Client: Which surface of the target does this nanobody cover?

Consultant: A patch of loops and short stretches of strand on a peptidase C39-like domain-containing protein from Aeromonas. All structures and outcomes here are model predictions, unverified by measurement.

Client: The target sequence is MNIELIDGLGLDADGCLTNANGGAVHLRQGDLDGACGPYCVVMALLALNVLDSSSLPAMNRLDYRTRIGRLFREIERLHDPMVTQGTTIEQLEAMFAVYPNLATRTYADSPSAVLSQLSQALAGQHPVIVDVTSRKNDGLNHWTLAIGQSCQFIYLLDPAYELPVASCWNAVLSRRPQSNRYGYRYINPWINHDVEVNVMLEIFPR

The starting nanobody is DVQLVESGGGLVQPGGSLRLSCAASESIADAAFMAWYRQGPGEQRELVAVIFIGGSTNYADSVKGRFTISRDNAKNMVYLLMSNLRPEDTAVYYCNRNGEEPWGQGTQVTVSS

Backbone model:
């Protein structure tokens, strides 16, 4: 099995997933399900080595003269009204706009087109925020972060779940759904559902 | 469908050890994970141990340091080594691939003095 992660991601001596500067990359959201989008934004910035987890500010002491302070202000501004309703793709794009040396690319198309673009983005070393939607779960939309692939799987760093020690991912998208009416299957030890992936946001240096 | 057959359960005294085995009818090498779950009387099935395709493992807090999951891809076998067993470990133990149906019959572990 040849698993290809975004360059710079790997496990340190303690089994913690780190970026190229040795900073932790995974963030675990609280029980609020509407916050997964902002956590994916910060994890993407950590994966691109734009941020270091040791320098993340406390929310009550933001310095708006810095880019990280402005990012967290944007998250806070959007987070309060959108916690129970989730985060839109436009709001995710606005968060990344705080960083002018980064670009984003959005695909919202058929599942097969999104899968092709997702694989290409990961091959180009670009993290991708993807939605995961189950037709059977009313009202559930979930943002998660893709950081690698193999011929069978897209490897995810999902903010809704713990990241096991000595693992670089905590969930996968299988390219082989159980029913041919779906594009993918979302798999972790607690759930295994056929899902649609209809929207992706690729993040990359300009 | 992958058929999974659990074995190795039985009656054991507290502090004892057992080794559970899981034979898969098809290759497990490409499974995203293999895992052991357990279900006690009147309880919901809970995750006990997982081994991911990359080889990393994770355990429920209640069994950390006492249980070890492993796999042999060449034999299509998954194992659960259980040591220092406690009465609360009494359950039917199930092996599973990727969380997929069907589930096997399980193997009963009973820890009693």
């Amino acid at each position: 099995m040849n698993i290809e992660l975004i360059d710079g991601l790997g496990l340190d001596a303690d089994g913690c997933l780190t970026n190229a500067n040795g900073g932790a990359v995974h963030l675990r959201q609280g029980d609020l399900d509407g916050a997964c989008g902002p956590y994916c934004v910060v994890m993407a910035l950590l994966a691109l080595n734009v941020l270091d987890s040791s320098s993340l500010p406390a929310m009550n002491r933001l310095d708006y003269r810095t880019r990280i302070g402005r990012l967290f202000r944007e998250i806070e501004r959007l987070h309060d009204p959108m916690v129970t309703q989730g985060t839109t793709i436009e709001q995710l794009e606005a968060m990344f706009a705080v960083y002018p040396n980064l670009a984003t690319r959005t695909y919202a198309d058929s599942p097969s087109a999104v899968l092709s673009q997702l694989s290409q983005a990961l091959a180009g070393q670009h993290p991708v925020i993807v939605d995961v939607t189950s037709r059977k779960n009313d009202g559930l939309n979930h943002w998660t972060l893709a950081i690698g692939q193999s011929c069978q799987f897209i490897y995810l760093l999902d903010p809704a779940y713990e990241l096991p020690v000595a693992s670089c991912w905590n969930a996968v998208l299988s390219r082989r759904p159980q029913s041919n009416r779906y594009g993918y299957r979302y798999i972790n030890p607690w759930i295994n559902h056929d899902v649609e992936v209809n929207v992706m946001l690729e993040i990359f240096p300009r | 469908d992958v058929q999974l057959v659990e074995s190795g359960g039985g009656l054991v005294q507290p502090g004892g050890s057992l080794r559970l085995s899981c034979a898969a009818s098809e290759s497990i090498a490409d499974a995203a994970f293999m895992a052991w779950y357990r279900q006690g009387p009147g309880e919901q099935r809970e995750l006990v141990a997982v081994i991911f395709i990359g080889g990393s493992t994770n355990y429920a807090d209640s069994v950390k340091g006492r249980f070890t999951i492993s796999r042999d891809n060449a034999k299509n076998m998954v194992y659960l080594l259980m040591s220092n067993l406690r009465p609360e470990d009494t359950a039917v133990y199930y092996c599973n691939r990727n969380g997929e149906e069907p589930w096997g019959q399980g193997t009963q572990v009973t820890v009693s003095s």

Numbering runs sequentially along each chain, with no antibody scheme. Where do the two meet?

Consultant: The binder's Phe33 in CDR1, Val50 and Phe52 in CDR2, and framework Tyr37 and Leu47 gather around target Pro189. CDR2 also covers target Pro164 to Trp169, while CDR3 reaches target Ile187 and Asn192. Every mutation is in the binder, and each mutant is built on and compared with the template, the best design so far.

Client: Does changing phenylalanine 33 to serine and isoleucine 53 to methionine strengthen binding?

Consultant: No, predicted binding gets weaker. Phe33 lies against target Ile187, Asn188 and Pro189, a stretch serine hardly reaches, while Met53 trades target Met1 for Phe153. The binder shifts, and its Tyr37 and Leu47 let go of target Pro189. Losing the ring is a plausible cause, though methionine may contribute.

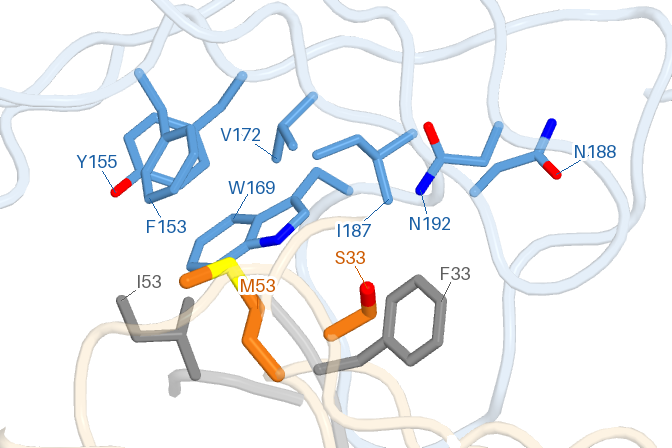
Phenylalanine 33 to serine and isoleucine 53 to methionine, old side chains gray and new orange, with target residues including Phe153, Trp169 and Ile187 in blue. Throughout, dashed lines are the polar contacts of just the one model drawn; the discussion ignores those that don't recur across predictions.

Client: Is the binder worse after glycine 54 to arginine and serine 56 to glutamine?

Consultant: Yes, it is predicted to bind far worse. Gly54 grazes target Trp169, and Ser56 rests on target Ala166 and Ser167. The mutant cannot be placed reliably, so crowding by the longer side chains is only an inference.

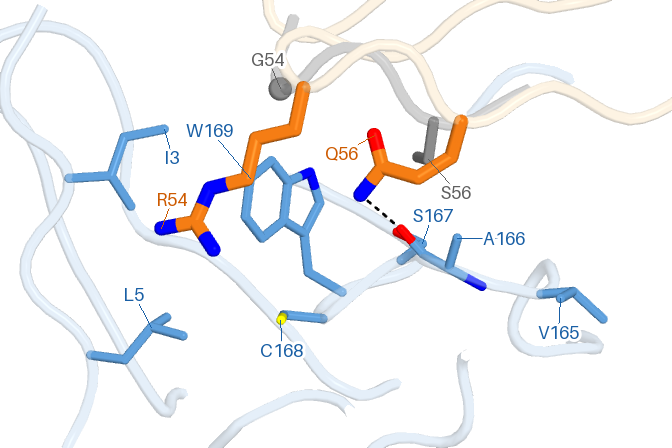
Glycine 54 to arginine and serine 56 to glutamine, with target Ala166, Ser167 and Trp169.

Client: With aspartate 30 to glycine and threonine 57 to tyrosine, is binding tighter or looser?

Consultant: Neither; it is modelled to bind about as well. Glycine gives up a hydrogen bond to target Gln152, and position 57 only skims target Pro164 and Val165 either way. Both positions seem peripheral, and the template stays.

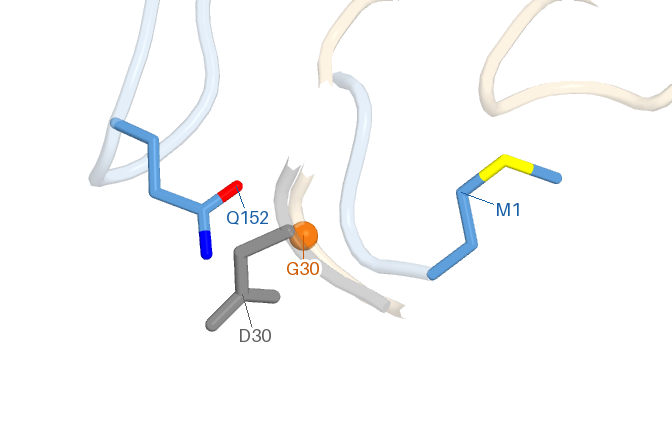
Aspartate 30 to glycine, with target Met1 and Gln152.

Client: Would phenylalanine 52 to tyrosine and serine 56 to alanine compromise the hold?

Consultant: Unlikely; the predicted hold tightens, and this becomes the template. Tyr52 keeps target Pro164 and Pro189, Ala56 keeps target Ala166 and Ser167, and binder Asp30 loses its hydrogen bond. These contacts do not explain the gain, and neither mutation can take sole credit.

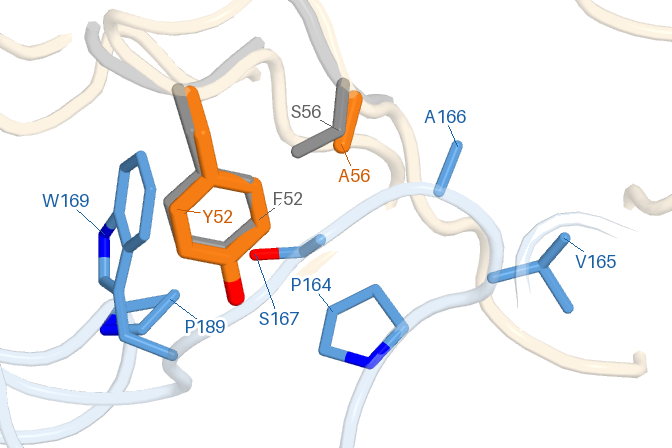
Phenylalanine 52 to tyrosine and serine 56 to alanine, with target Pro164, Ala166, Ser167 and Pro189.

Client: Does the mutant with aspartate 30 to proline and valine 50 to glycine bind more tightly than this template?

Consultant: No, less tightly in the model. Position 30 remains marginal, but glycine removes valine's contact with target Pro189. That probably leaves a hydrophobic gap, even though binder Tyr52 picks up target Asn170.

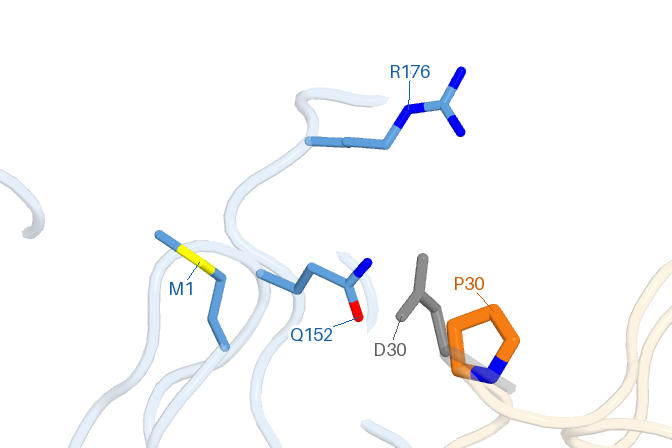
Aspartate 30 to proline, with target Met1, Gln152 and Arg176.

Client: Do valine 50 to threonine and glutamate 100 to leucine strengthen binding?

Consultant: No, computed binding weakens. Threonine still meets target Pro189, but brings a polar group to a nonpolar ring. Leu100 lies against target Arg185 and Ile187, giving up glutamate's salt bridge to that arginine, and binder Asn98 loses its backbone hydrogen bond to target Asn192. Either mutation could be responsible.

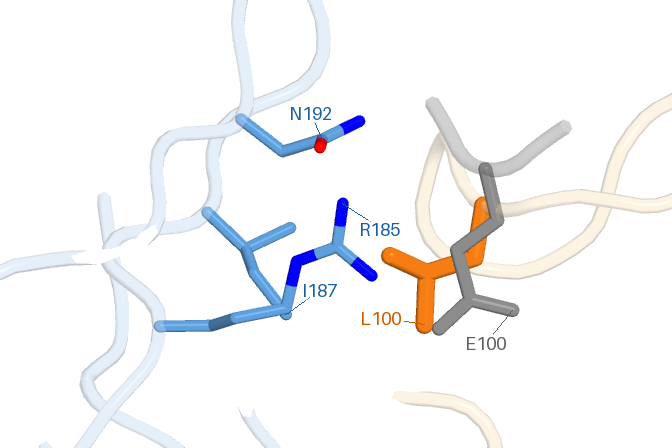
Glutamate 100 to leucine, with target Arg185, Ile187 and Asn192.

Client: Is the binder worse when glutamate 100 to leucine comes with aspartate 30 to tyrosine?

Consultant: Yes, far worse by prediction. Tyr30 gains target Met1 and Leu100 touches target Ile187, but the salt bridge and binder Asn98's hydrogen bond vanish again. The repeat casts suspicion on leucine without isolating it.

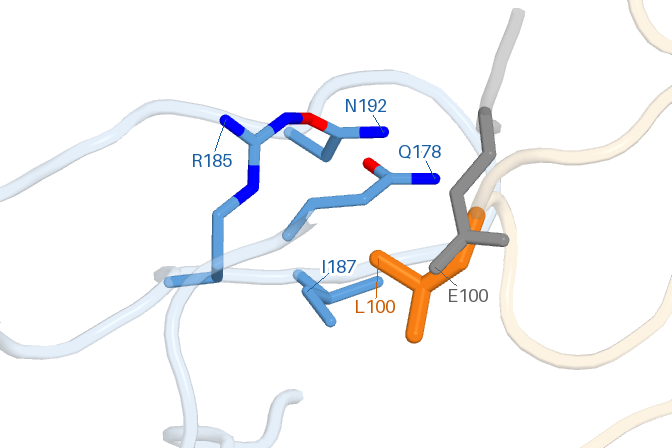
Glutamate 100 to leucine, with target Gln178, Arg185 and Ile187.

Client: Do aspartate 30 to serine and phenylalanine 33 to methionine make it bind more tightly or more loosely?

Consultant: More loosely, the model predicts. Position 30 stays at the fringe, and Met33 reaches the same target residues as phenylalanine: Ile187, Asn188 and Pro189. Perhaps a flat, rigid ring fits them better than a flexible chain.

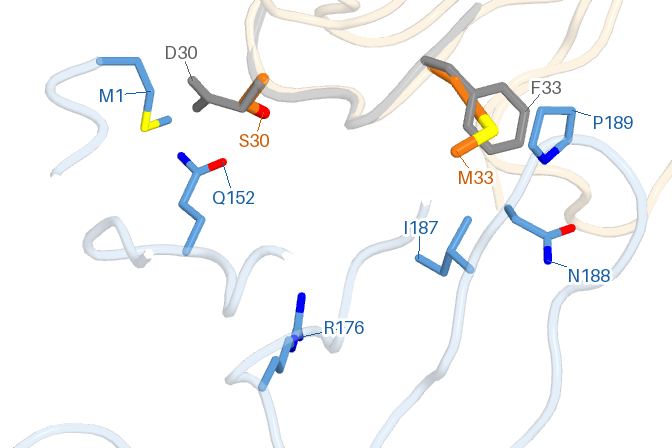
Aspartate 30 to serine and phenylalanine 33 to methionine, with target Gln152, Ile187 and Pro189.

Client: Would tyrosine 52 to phenylalanine and isoleucine 53 to proline compromise the hold?

Consultant: Yes, the hold is expected to weaken. Position 52 retains target Pro164 and Pro189, and position 53 target Met1 and Trp169, so the contacts offer no explanation. The hydroxyl may matter, or proline may strain CDR2.

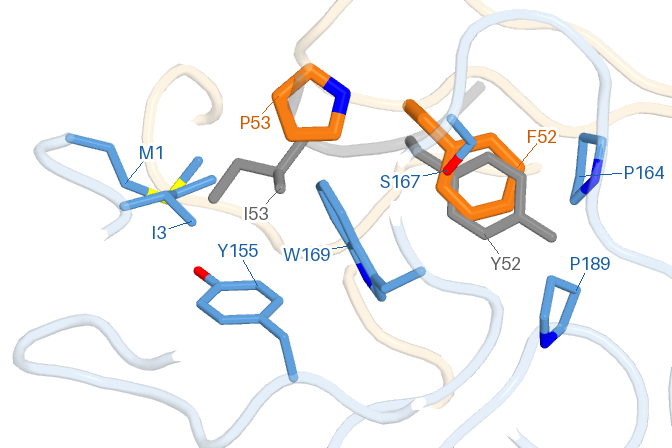
Tyrosine 52 to phenylalanine and isoleucine 53 to proline, with target Met1, Pro164, Trp169 and Pro189.

Client: Does the mutant with alanine 56 to serine and asparagine 58 to lysine bind more tightly?

Consultant: No, predicted binding is far looser. Ala56 sits on target Ala166 and Ser167, and Asn58 on target Pro164, but the mutant has no trustworthy placement to compare. Since the starting design accommodates Ser56, the long, charged lysine is the likelier problem.

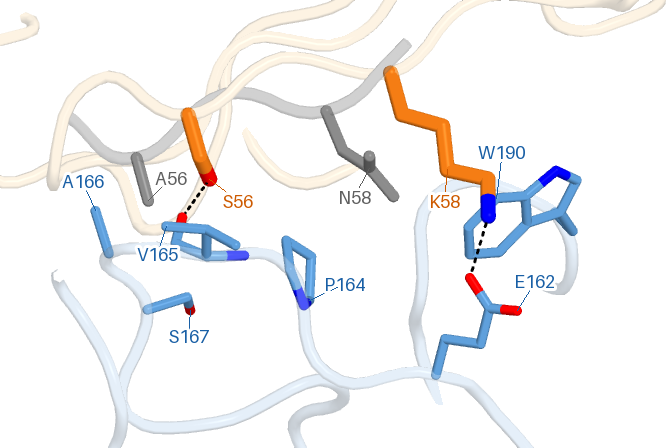
Alanine 56 to serine and asparagine 58 to lysine, with target Pro164, Ala166 and Ser167.

Client: Do alanine 29 to serine and asparagine 58 to tyrosine strengthen binding?

Consultant: Yes, modelled binding strengthens, and both enter the template. Position 29 only brushes target Met1 before and after, whereas position 58 moves from target Pro164 to Trp190. Contact between aromatic rings plausibly helps, though its effect is not separated from serine's.

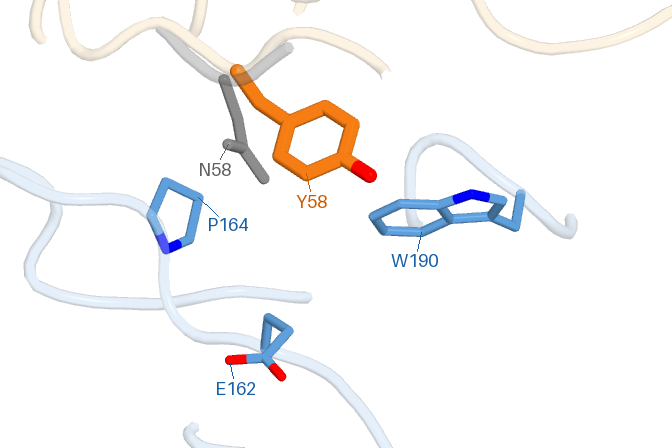
Asparagine 58 to tyrosine, with target Glu162, Pro164 and Trp190.

Client: Is the binder worse after tyrosine 52 to histidine and threonine 57 to proline?

Consultant: Yes, it is computed to bind far worse. In this template Tyr52 spans target Pro164, Trp169 and Pro189, which the smaller histidine scarcely reaches. Pro57 makes no lasting contact, and binder Ala56 loses target Ser167, so proline may also distort the backbone.

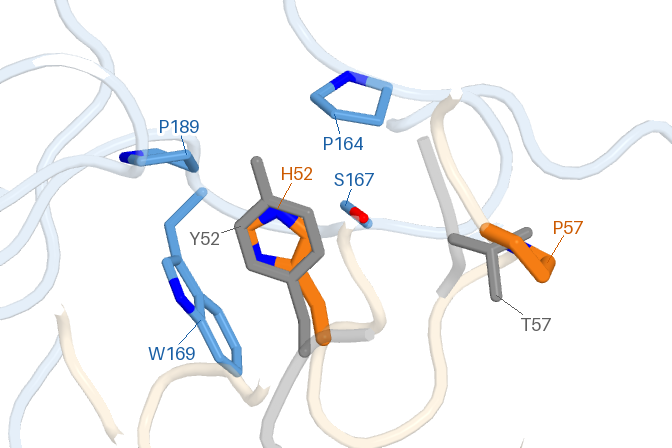
Tyrosine 52 to histidine and threonine 57 to proline, with target Pro164, Trp169 and Pro189.

Client: With tyrosine 58 to glutamine and glycine 99 to arginine, is binding tighter or looser?

Consultant: Tighter in the prediction, making this the template. Gln58 leaves target Trp190 for Pro164. Where glycine merely grazes target Asn192, Arg99 forms a backbone hydrogen bond to it, lies along target Trp190 and Ile191, and hydrogen-bonds to the target backbone at Pro189 and Trp190. Arginine's reach and hydrogen-bond donors seem suited to that exposed backbone, although glutamine may share the credit.

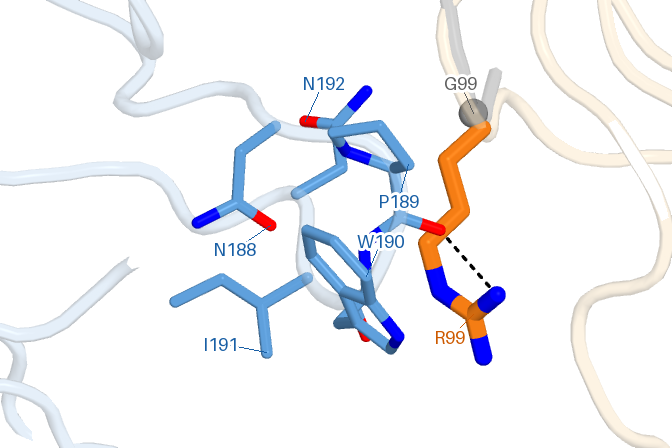
Glycine 99 to arginine, with target Pro189, Trp190, Ile191 and Asn192.

Client: Would arginine 99 to tryptophan and glutamate 100 to arginine compromise the hold?

Consultant: Unlikely; the predicted hold stays about the same, and the template stands. Trp99 covers much of target Ile187 to Asn192 and hydrogen-bonds to the backbone of Asn188 and Pro189. Glu100 has no salt bridge to lose in this template, but Arg100 approaches the similarly charged target Arg176, and binder Asn98 loses its hydrogen bond. Gains and losses may cancel.

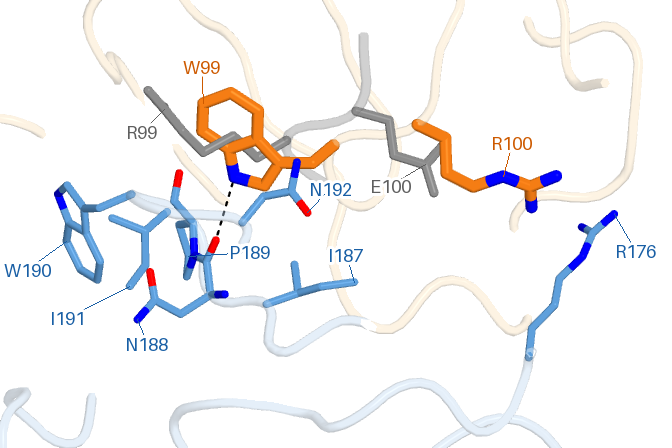
Arginine 99 to tryptophan and glutamate 100 to arginine, with target Arg176 and Ile187 through Asn192.

Client: Does the mutant with phenylalanine 33 to histidine and tyrosine 52 to arginine bind more tightly?

Consultant: No, less tightly, as modelled. His33 loses target Ile187, Arg52 loses target Trp169 and Pro189, and binder Arg99 drops its hydrogen bond to that proline. This largely nonpolar patch appears to disfavor more polar replacements.

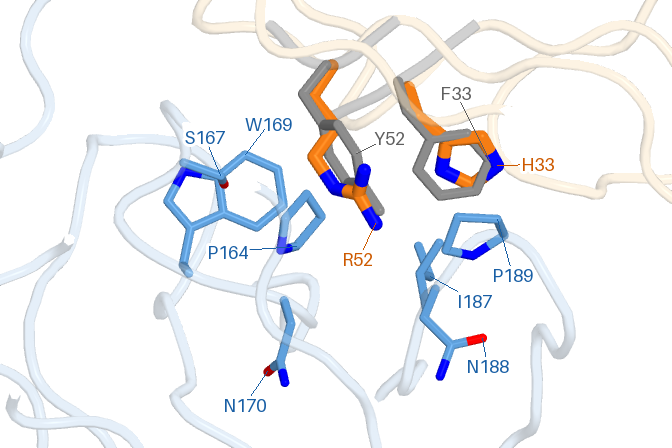
Phenylalanine 33 to histidine and tyrosine 52 to arginine, with target Trp169, Ile187 and Pro189.

Client: Do alanine 32 to isoleucine and isoleucine 53 to valine strengthen binding?

Consultant: No, predicted binding stays about the same, so neither is kept. Ile32 adds target Met1, Tyr155 and Trp169 to alanine's partners, Phe153 and Val172. The shorter Val53 loses target Met1 and nearly leaves Trp169, so one side chain may simply replace what the other gives up.

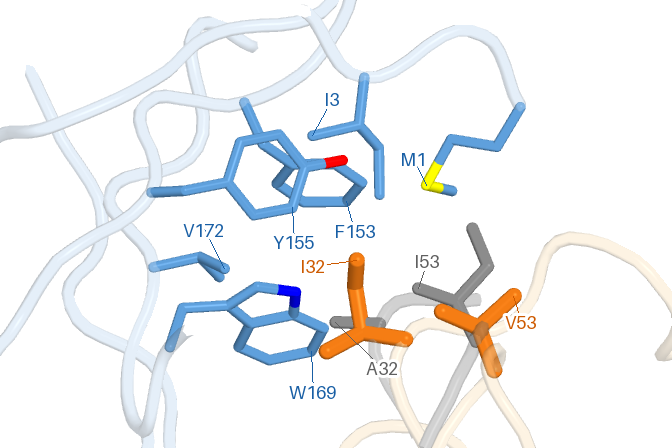
Alanine 32 to isoleucine and isoleucine 53 to valine, with target Met1, Phe153, Tyr155 and Trp169.

Client: Is the binder worse after aspartate 30 to glutamate and glycine 54 to serine?

Consultant: No, it is expected to bind about the same, and the template is unchanged. Both positions go from glancing contact to hydrogen bonds, Glu30 with target Gln152 and Ser54 with the backbone of target Ala166. Such bonds at the rim may offer little over bonds to water.

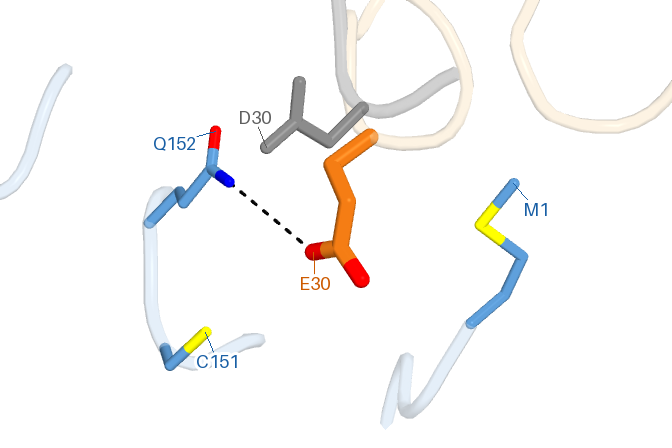
Aspartate 30 to glutamate, with target Met1, Cys151 and Gln152.

Client: Which design comes out best overall?

Consultant: The one carrying alanine 29 to serine, phenylalanine 52 to tyrosine, serine 56 to alanine, asparagine 58 to glutamine and glycine 99 to arginine. It is predicted to bind far better than the start, with a confidently modelled interface.

Its sequence is DVQLVESGGGLVQPGGSLRLSCAASESISDAAFMAWYRQGPGEQRELVAVIYIGGATQYADSVKGRFTISRDNAKNMVYLLMSNLRPEDTAVYYCNRNREEPWGQGTQVTVSS

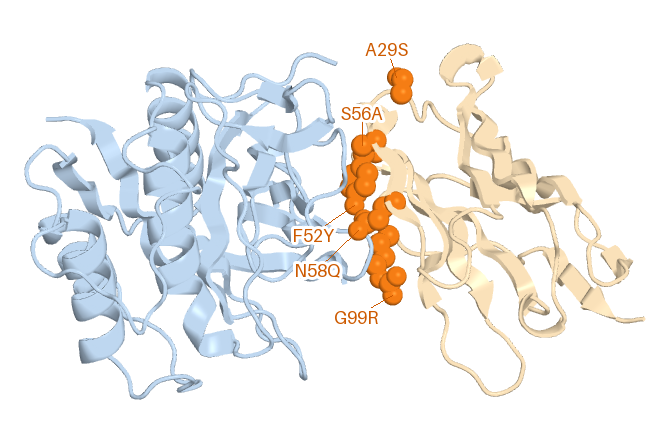
The whole final complex, target pale blue and binder pale orange, with side chains that differ from the start as orange spheres.

Client: What does this target want from a binder?

Consultant: The predictions favor a largely nonpolar cradle around target Pro189: aromatic rings at binder Phe33 and Tyr52, aliphatic Leu47 and Val50, and a hydrogen bond from Tyr37. Beside it, the binder's Ala32 and Ile53 cover hydrophobic surface, small Ala56 fits against the target loop, and position 58 does well with uncharged glutamine or tyrosine. Binder position 99 appears to want a large hydrogen-bond donor, such as arginine, that reaches the target backbone around Pro189.

Because the mutations come in pairs, individual blame is tentative. Still, the predictions argue against replacing the binder's rings at 33 and 52 with smaller, flexible or charged side chains, and against glycine or threonine at 50, proline at 53 or 57, long side chains at 54 and 56 together, lysine at 58 and leucine at 100. Extra hydrogen bonds at the rim bring no clear predicted gain.